Mutating a nanobody against a Salmonella phage tail protein

The target was a phage tail protein from Salmonella enterica, or possibly one domain of it: MPVTVALAKDTPEIRTAIIAELNALMLRDGAPSGKIYVSRISEAISLATGEVAHQLRVPAADVVLGKTELPVLGNITWATYTGENG

The starting nanobody, numbered sequentially along its chain, was: QVQLQESGGGLVQPGGSLRLSCAASGLTDNTYIMGWFRQAPGKEREFVAMILWITGRTDYADSVKGRFTISRDNGKNTVYLQMDSLKPEDTAVYYCAAVKANYYELDTVVTLYSWGQGTQVTVSS

In silico complex, binder last:
Amino acid sequence: MPVTVALAKDTPEIRTAIIAELNALMLRDGAPSGKIYVSRISEAISLATGEVAHQLRVPAADVVLGKTELPVLGNITWATYTGENG
Amino acid sequence: QVQLQESGGGLVQPGGSLRLSCAASGLTDNTYIMGWFRQAPGKEREFVAMILWITGRTDYADSVKGRFTISRDNGKNTVYLQMDSLKPEDTAVYYCAAVKANYYELDTVVTLYSWGQGTQVTVSS
Repeated sequence: MPVTVALAKDTPEIRTAIIAELNALMLRDGAPSGKIYVSRISEAISLATGEVAHQLRVPAADVVLGKTELPVLGNITWATYTGENG
Repeated sequence: QVQLQESGGGLVQPGGSLRLSCAASGLTDNTYIMGWFRQAPGKEREFVAMILWITGRTDYADSVKGRFTISRDNGKNTVYLQMDSLKPEDTAVYYCAAVKANYYELDTVVTLYSWGQGTQVTVSS
């Protein structure tokens, strides 16, 4: 599951906490043939200690998981926070 | 490499309690998520509980909320699962898990999973 997110406050510590929360989401909700709601992805990012505000760019819609044995977090792109409608 | 050793499983009557332990070695930093999964005969492995090492935040499967408590020893790399009010449907092999995401160039993340060997919990009269 690739992710593109912009952070209002972007530090190595916050990035690490976000990755941990996204992996926790994959463990909890990442069942084969499951669905990961985009609202839950945004919730997981907001749970990260130190996170202030973010803009979730990818995924832009709920993610349907295929028949995989282990769902995994894909590439993370850290975008520039430029405003809500950048 | 992360190695996990579970202990504390056994036979217990309904309504009873058990405490599982998972000793972890090879943890290189605080970015791991530690957790417990279980697998009953004829069923798929299911999530039970997890704790984020960096923050201490916990989460639970709905079927165990209010009955099970995950915790950690900050001075040791050990995770516990306190299981109270046990029911026959809690009978399973319980597995400890550790999950780590590593950073690579270009913001690529590789998620690594490590599993323990499992410990049997049986809840029966």

No experiments were used, so every structure and binding effect here is a computational prediction.

The starting nanobody served as the first template. The first mutant changed M to Y at position 50 in CDR2 and Y to L at 103 in CDR3. M50 had packed against the target's A24 and R28, and Y103 against its T16 and I19. Predicted binding held steady, and the template was kept. Y50 reached only A24, while L103 preserved both contacts, suggesting that a nonpolar side chain could serve there without a ring.

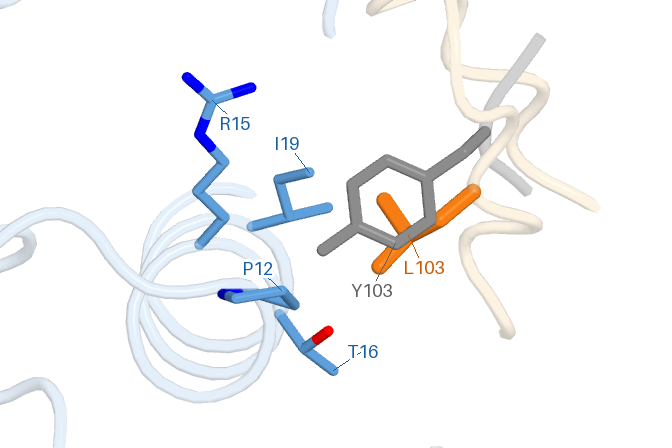
Y to L at 103 near target T16 and I19, with the old side chain gray, the new one orange and target residues blue. These views use one predicted model apiece and draw its polar contacts as dashes; only those that persist from model to model count as bonds in the text.

Next came L to Y at 52 and D to T at 59, both in CDR2. L52 had rested on the target's A20 and E21, and D59 had formed a salt bridge with its R28. The pair produced weaker predicted binding, with no reliable pose. Tyrosine may have been too bulky against the helix, and threonine could not supply the charge.

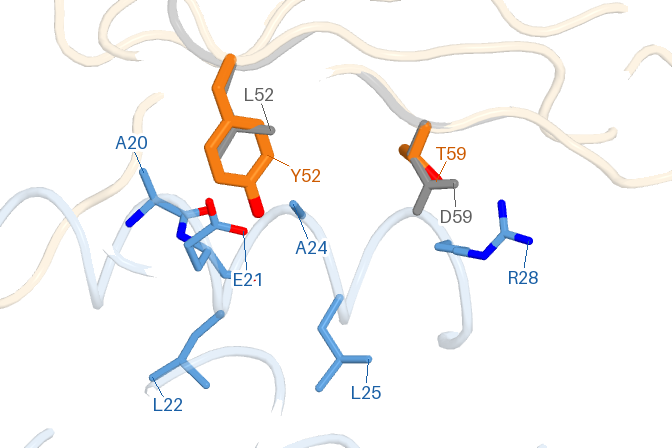
L to Y at 52 and D to T at 59, overlaid on the template's pose near target A20, E21 and R28.

Another mutant combined T to I at 31, L to N at 52, T to G at 111 and Y to N at 113. T31, in CDR1, had grazed the target's T16, and L52 had covered A20 and E21. In CDR3, T111 had hydrogen-bonded to target N23, while Y113 had packed on L27 and bonded to the P71 backbone. This mutant was expected to bind less avidly. Its placement was uncertain, perhaps because so much packing surface and hydrogen bonding went at once.

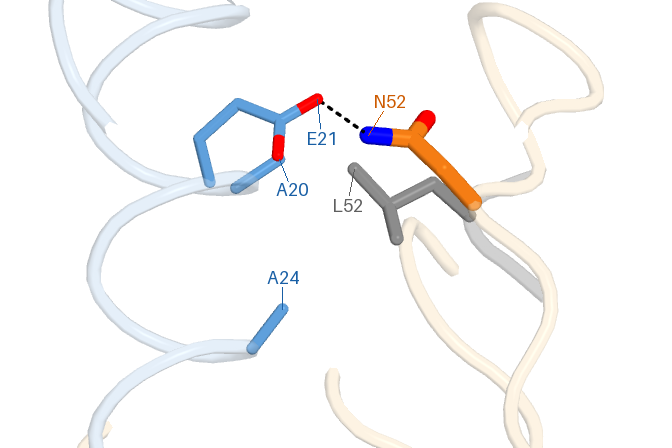
L to N at 52 beside target A20, E21 and A24.

D to Y at 59 was paired with D to Q at 107. D59 had held the salt bridge to target R28, and D107 had made a backbone-to-backbone hydrogen bond with target I76. Applied to the template, the pair was binding-neutral in the model and was not kept. Y59 hydrogen-bonded to target E21 and packed on A24 and R28, while Q107 only brushed I76. The new contacts plausibly offset the lost ones, so the salt bridge appeared replaceable.

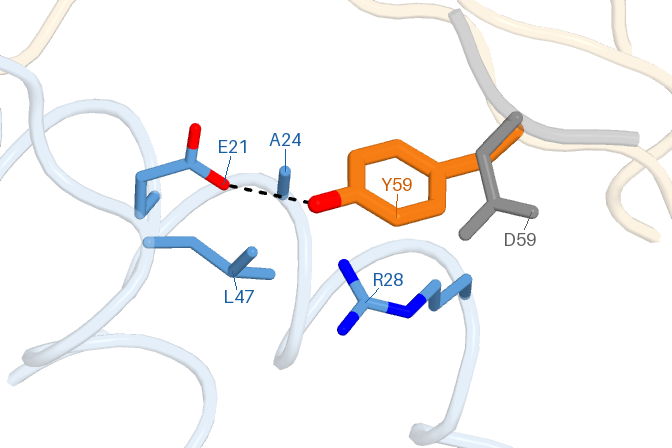
D to Y at 59 among target E21, A24 and R28.

The following mutant carried I to L at 54, R to I at 57, Y to E at 103 and T to S at 111. I54 had skimmed the target's T16 and A20, R57 had formed a salt bridge with E21, Y103 had lain on T16 and I19, and T111 had bonded to N23. Predicted binding dropped, and no pose was convincing. Losing the charge pair or placing an acid beside I19 could each have contributed.

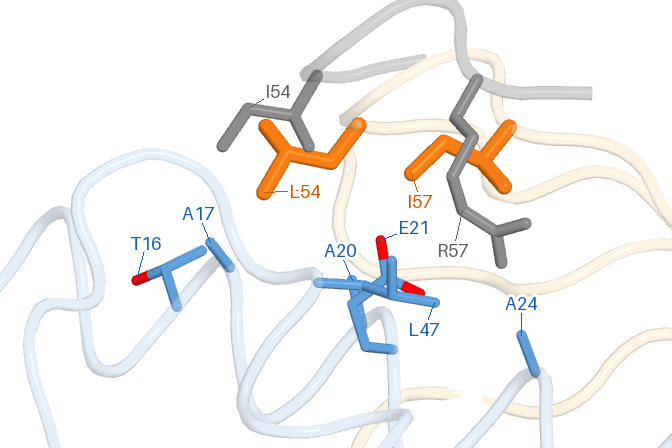
R to I at 57 and I to L at 54 near target T16, A20 and E21.

I to L at 33, R to Y at 57, T to V at 108 and Y to W at 113 were then combined. I33, in CDR1, had touched the target's A20, N23, A24 and L27. R57 had paired with E21, T108 had grazed N75, and Y113 had met L27 and P71. The computed result was weaker binding, without a dependable pose. Again the salt bridge was impossible, and tryptophan may have crowded its site.

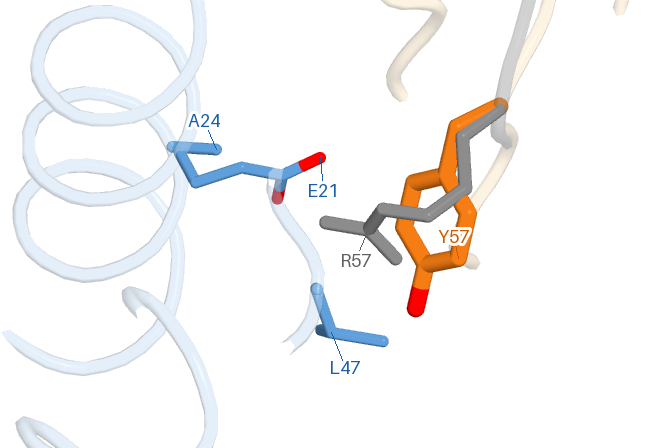
R to Y at 57, overlaid on the template's pose near target E21 and A24.

L to Y at 52 returned alongside Y to E at 113, replacing side chains that had packed on target A20 and E21 and on target L27, respectively. The mutant was predicted to bind less avidly and could not be placed with confidence. Both mutants containing Y52 had now fared poorly, although a carboxylate facing L27 was an equally reasonable suspect.

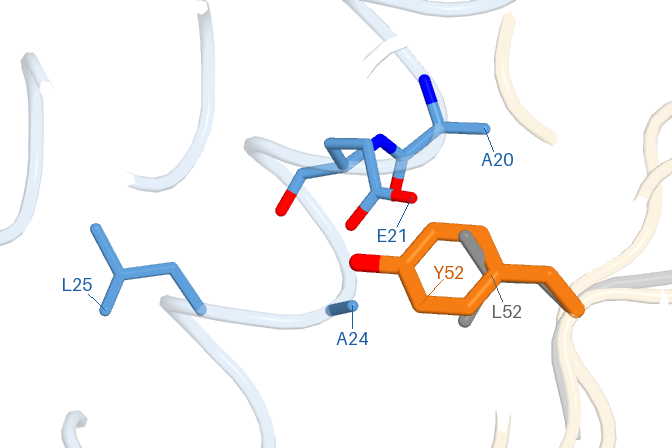
L to Y at 52, overlaid on the template's pose near target A20, E21 and A24.

The next set was L to N at 52, D to Y at 59, Y to F at 103 and L to E at 106. The old residues had contacted, in order, the target's A20 and E21, R28, T16 and I19, and, faintly, I76. Together the mutations disfavored binding in the model, leaving the pose unresolved. Since Y59 had been tolerated earlier and F103 was conservative, the polar replacements for the two leucines seemed likelier causes.

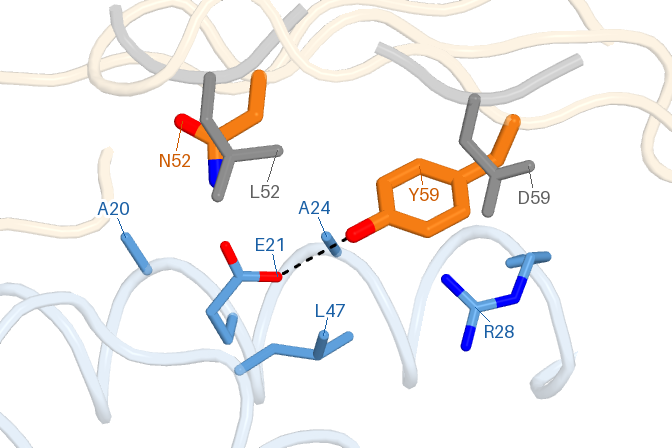
D to Y at 59 and L to N at 52 near target A20, E21 and R28.

R to K at 57 came with A to P at 101. R57 had both packed and paired with target E21, whereas A101, in CDR3, had lightly touched target I19 and N23. Modelled binding fell, and no clear pose emerged. Lysine kept the charge but may have lacked arginine's reach and hydrogen-bonding geometry, or proline may have distorted the loop.

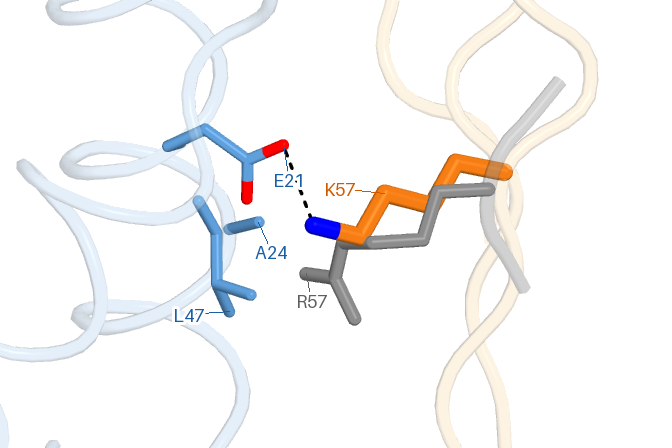
R to K at 57 beside target E21 and A24.

D to N at 59 and Y to N at 103 altered the partner of target R28 and the ring lying on target T16 and I19. They yielded weaker predicted binding and no trustworthy pose. Asparagine offered neither aspartate's charge nor the broad surface with which tyrosine or leucine had apparently served at these sites.

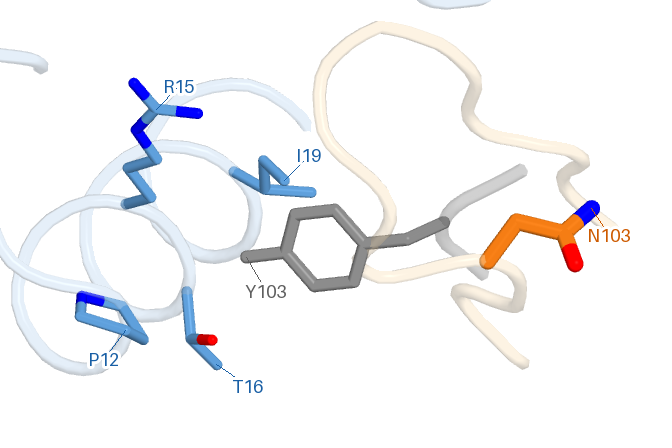
Y to N at 103 near target T16 and I19.

A further mutant had L to V at 52, Y to G at 103, L to F at 106 and D to L at 107. L52 had packed on the target's A20 and E21, Y103 had covered T16 and I19, L106 had grazed I76, and D107 had bonded to the I76 backbone. It was expected to bind less tightly, and its pose was uncertain. Shortening two packing side chains may have left gaps, and glycine may have loosened CDR3.

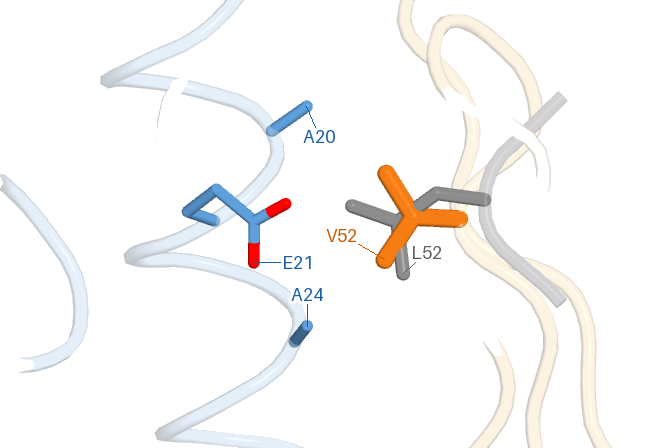
L to V at 52 beside target A20, E21 and A24.

T to K at 55, R to Y at 57, T to N at 108 and Y to F at 113 followed. The threonines had only brushed the target's T49 and N75, respectively, while R57 had paired with E21 and Y113 had contacted L27 and P71. The set disfavored predicted binding and gave no reliable pose. Every mutant lacking R57 had done worse, suggesting that it mattered, though it was never changed alone.

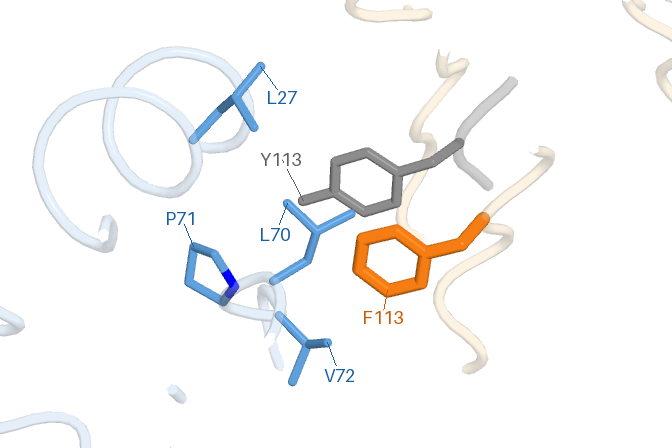
Y to F at 113 near target L27, P71 and V72.

Then came I to V at 33, I to L at 54, T to S at 111 and Y to F at 113. I33 had spanned the target's A20, N23, A24 and L27, I54 had skimmed T16 and A20, T111 had bonded to N23, and Y113 had met L27 and the P71 backbone. Predicted binding rose sharply, and this mutant became the template.

The pose shifted. V33 gave up target A20, but L54 packed on T16, A17 and A20. S111 kept the N23 bond and added packing and a backbone-to-backbone bond with target L73, while F113 packed on L27 and P71. The nanobody's T31 gained target I19, A20 and N23, although its Y103 lost I19. Trimming three side chains may have let the loops settle closer, but no single mutation could be credited. L54, S111 and F113 had all appeared in poorer mutants, so their company evidently mattered.

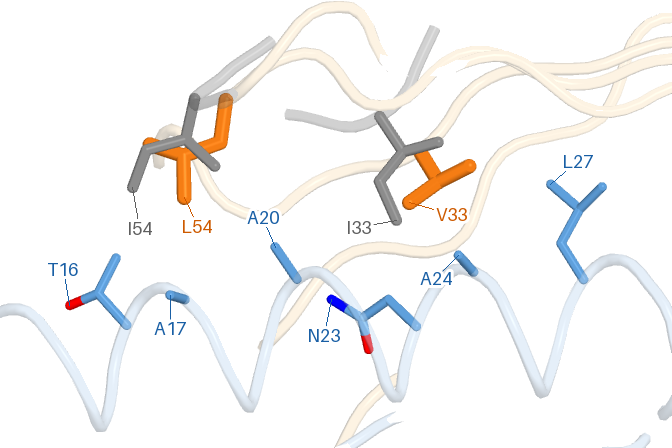
I to V at 33 and I to L at 54 near target T16, A20, N23, A24 and L27.

On this template, S to V at 111 and F to E at 113 replaced the residues engaging target N23 and L73 and target L27 and P71, respectively. The result was far weaker predicted binding, with no credible pose. Valine had no hydroxyl to offer, and glutamate probably suited the nonpolar patch poorly.

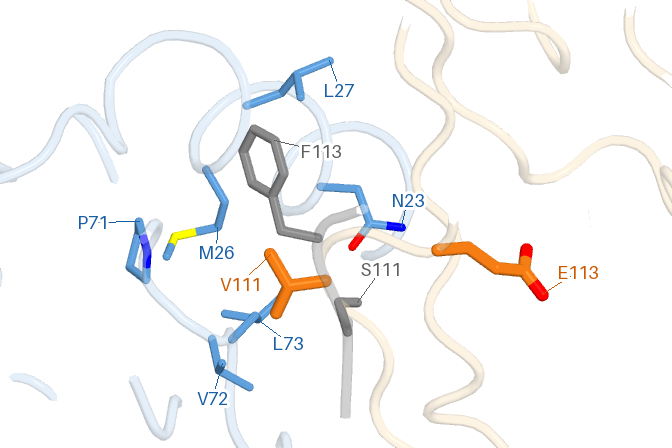
S to V at 111 and F to E at 113 near target N23, L27, P71 and L73.

L to I at 52 was combined with K to S at 100. L52 now packed on the target's A20, E21 and A24, and K100, in CDR3, only grazed N23. This mutant was expected to bind more avidly and became the template. Both new residues touched what their predecessors had, so their own contacts did not explain the gain. Elsewhere, framework F37 reached target A31 and P32, and R57 packed on E21, while the nanobody's T31 lost target T16 and its V33 and F47 lost target L27. A subtle reseating may have been responsible.

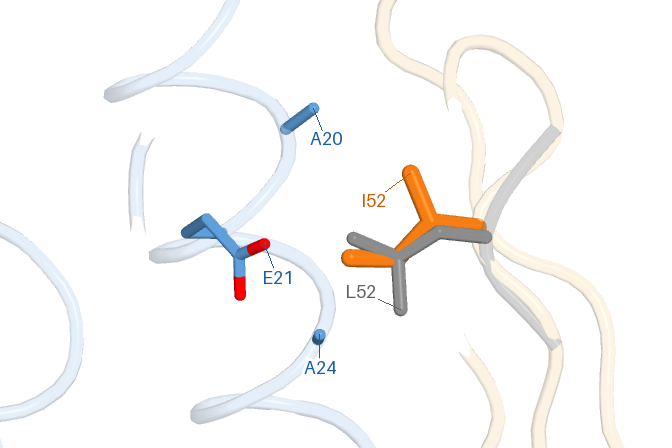
L to I at 52 beside target A20, E21 and A24.

V to I at 33 and F to L at 113 came next. V33 had sat on the target's N23 and A24, and F113 on its L27, A31 and P71. The pair strongly disfavored binding in the model. I33 regained L27, but the pose moved, L113 touched only P71 and V72, and the nanobody's T31 lost its I19 packing and N23 hydrogen bonds. Extra bulk at 33 may have displaced CDR1, or losing the ring may have unseated CDR3.

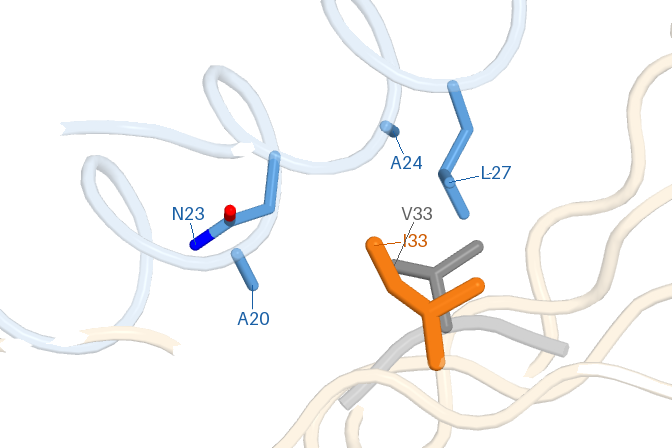
V to I at 33 among target A20, N23, A24 and L27.

Another mutant made A to T at 97, S to H at 100, S to K at 111 and F to K at 113. A97 and S100 had brushed the target's L27 and N23, respectively. S111 had packed on V72 and bonded to the L73 backbone, and F113 had covered L27, A31 and P71. Predicted binding declined. T97 packed on L27, H100 made no lasting contact, and K111 touched L73 without the hydrogen bond. K113 packed on L27 and bonded to its backbone, but lost A31 and P71, as F37 lost A31 and P32. Lysine's long chain seemed only a partial substitute for a ring.

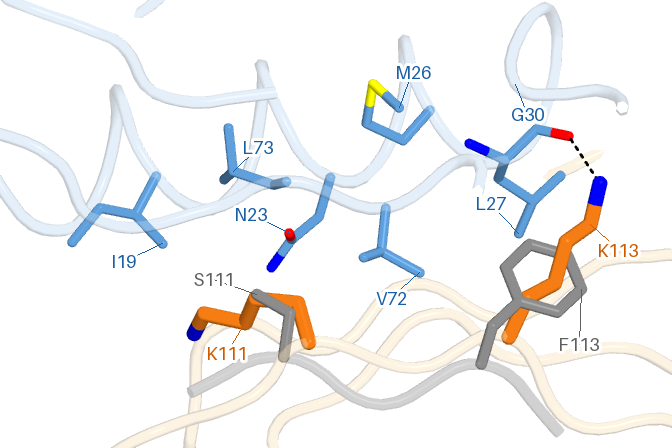
F to K at 113 and S to K at 111 near target L27, V72 and L73.

N to S at 30, A to E at 101, T to K at 108 and V to T at 110 changed the periphery. N30 had grazed the target's T16, A101 its I19 and N23, and T108 its N75, while V110 had no persistent contact. The computed effect was weaker binding. K108 packed on N75 and the other three made only glancing contacts, but the nanobody's Y103 lost target I19. The acid at 101 may have disturbed that patch, though the contacts offered little explanation.

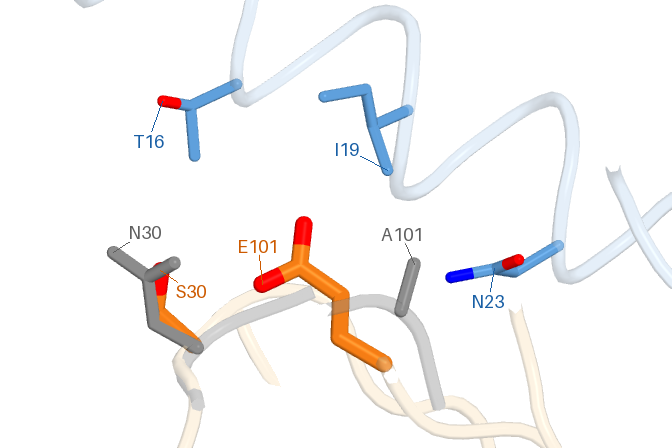
A to E at 101 and N to S at 30 near target T16, I19 and N23.

N to L at 30, V to A at 33, Y to V at 103 and F to G at 113 were also tried. N30 had skimmed the target's T16, V33 had packed on N23 and A24, Y103 on I19, and F113 on L27, A31 and P71. This mutant was predicted to bind much less avidly. A33 kept its contacts, but L30 had no steady ones, V103 barely reached I19, and G113 merely grazed L70 and V72. New target contacts from the nanobody's V99 and W115 apparently could not replace two aromatic rings.

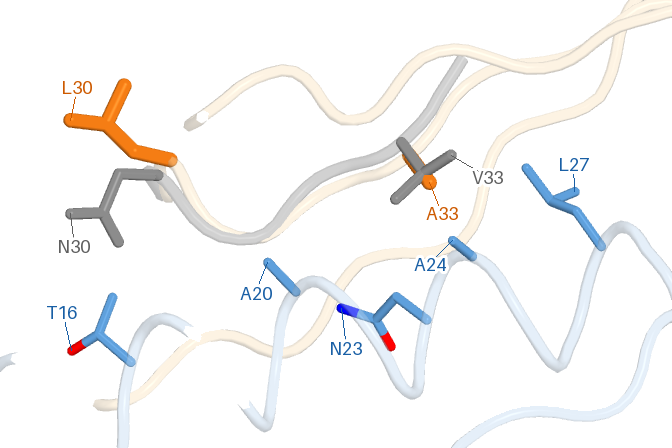
V to A at 33 and N to L at 30 near target T16, N23 and A24.

The best design overall carried V33, I52, L54, S100, S111 and F113, and was predicted to bind far better than the start, with moderate confidence in its interface: QVQLQESGGGLVQPGGSLRLSCAASGLTDNTYVMGWFRQAPGKEREFVAMIIWLTGRTDYADSVKGRFTISRDNGKNTVYLQMDSLKPEDTAVYYCAAVSANYYELDTVVSLFSWGQGTQVTVSS

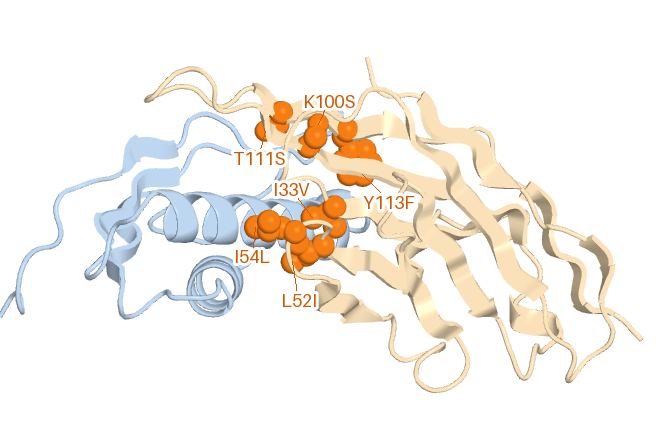
The final complex, with the target pale blue, the nanobody pale orange and side chains differing from the start as orange spheres.

For this target, the predictions favor a close, mostly nonpolar fit along the helical face from T16 to A31. On the nanobody, that means compact V33 over target N23 and A24, aliphatic I52 and L54 over A20 and T16, and M50 and V99 against L27. They favor phenylalanines at 37 and 113 around target L27, A31 and P71, and a sizeable hydrophobic residue at 103 for I19. The preferred polar partners are T31 for target N23, a small hydroxyl at 111 for the L73 backbone, and R57 for E21. D59 pairs with target R28, which framework F47 and Y60 also engage, though tyrosine appears tolerable at 59.

The predictions argue against replacing R57, putting tyrosine or asparagine at 52, or making 103 or 113 small or charged. Because mutations always came in groups, these preferences are inferences about combinations more than proofs for any one residue.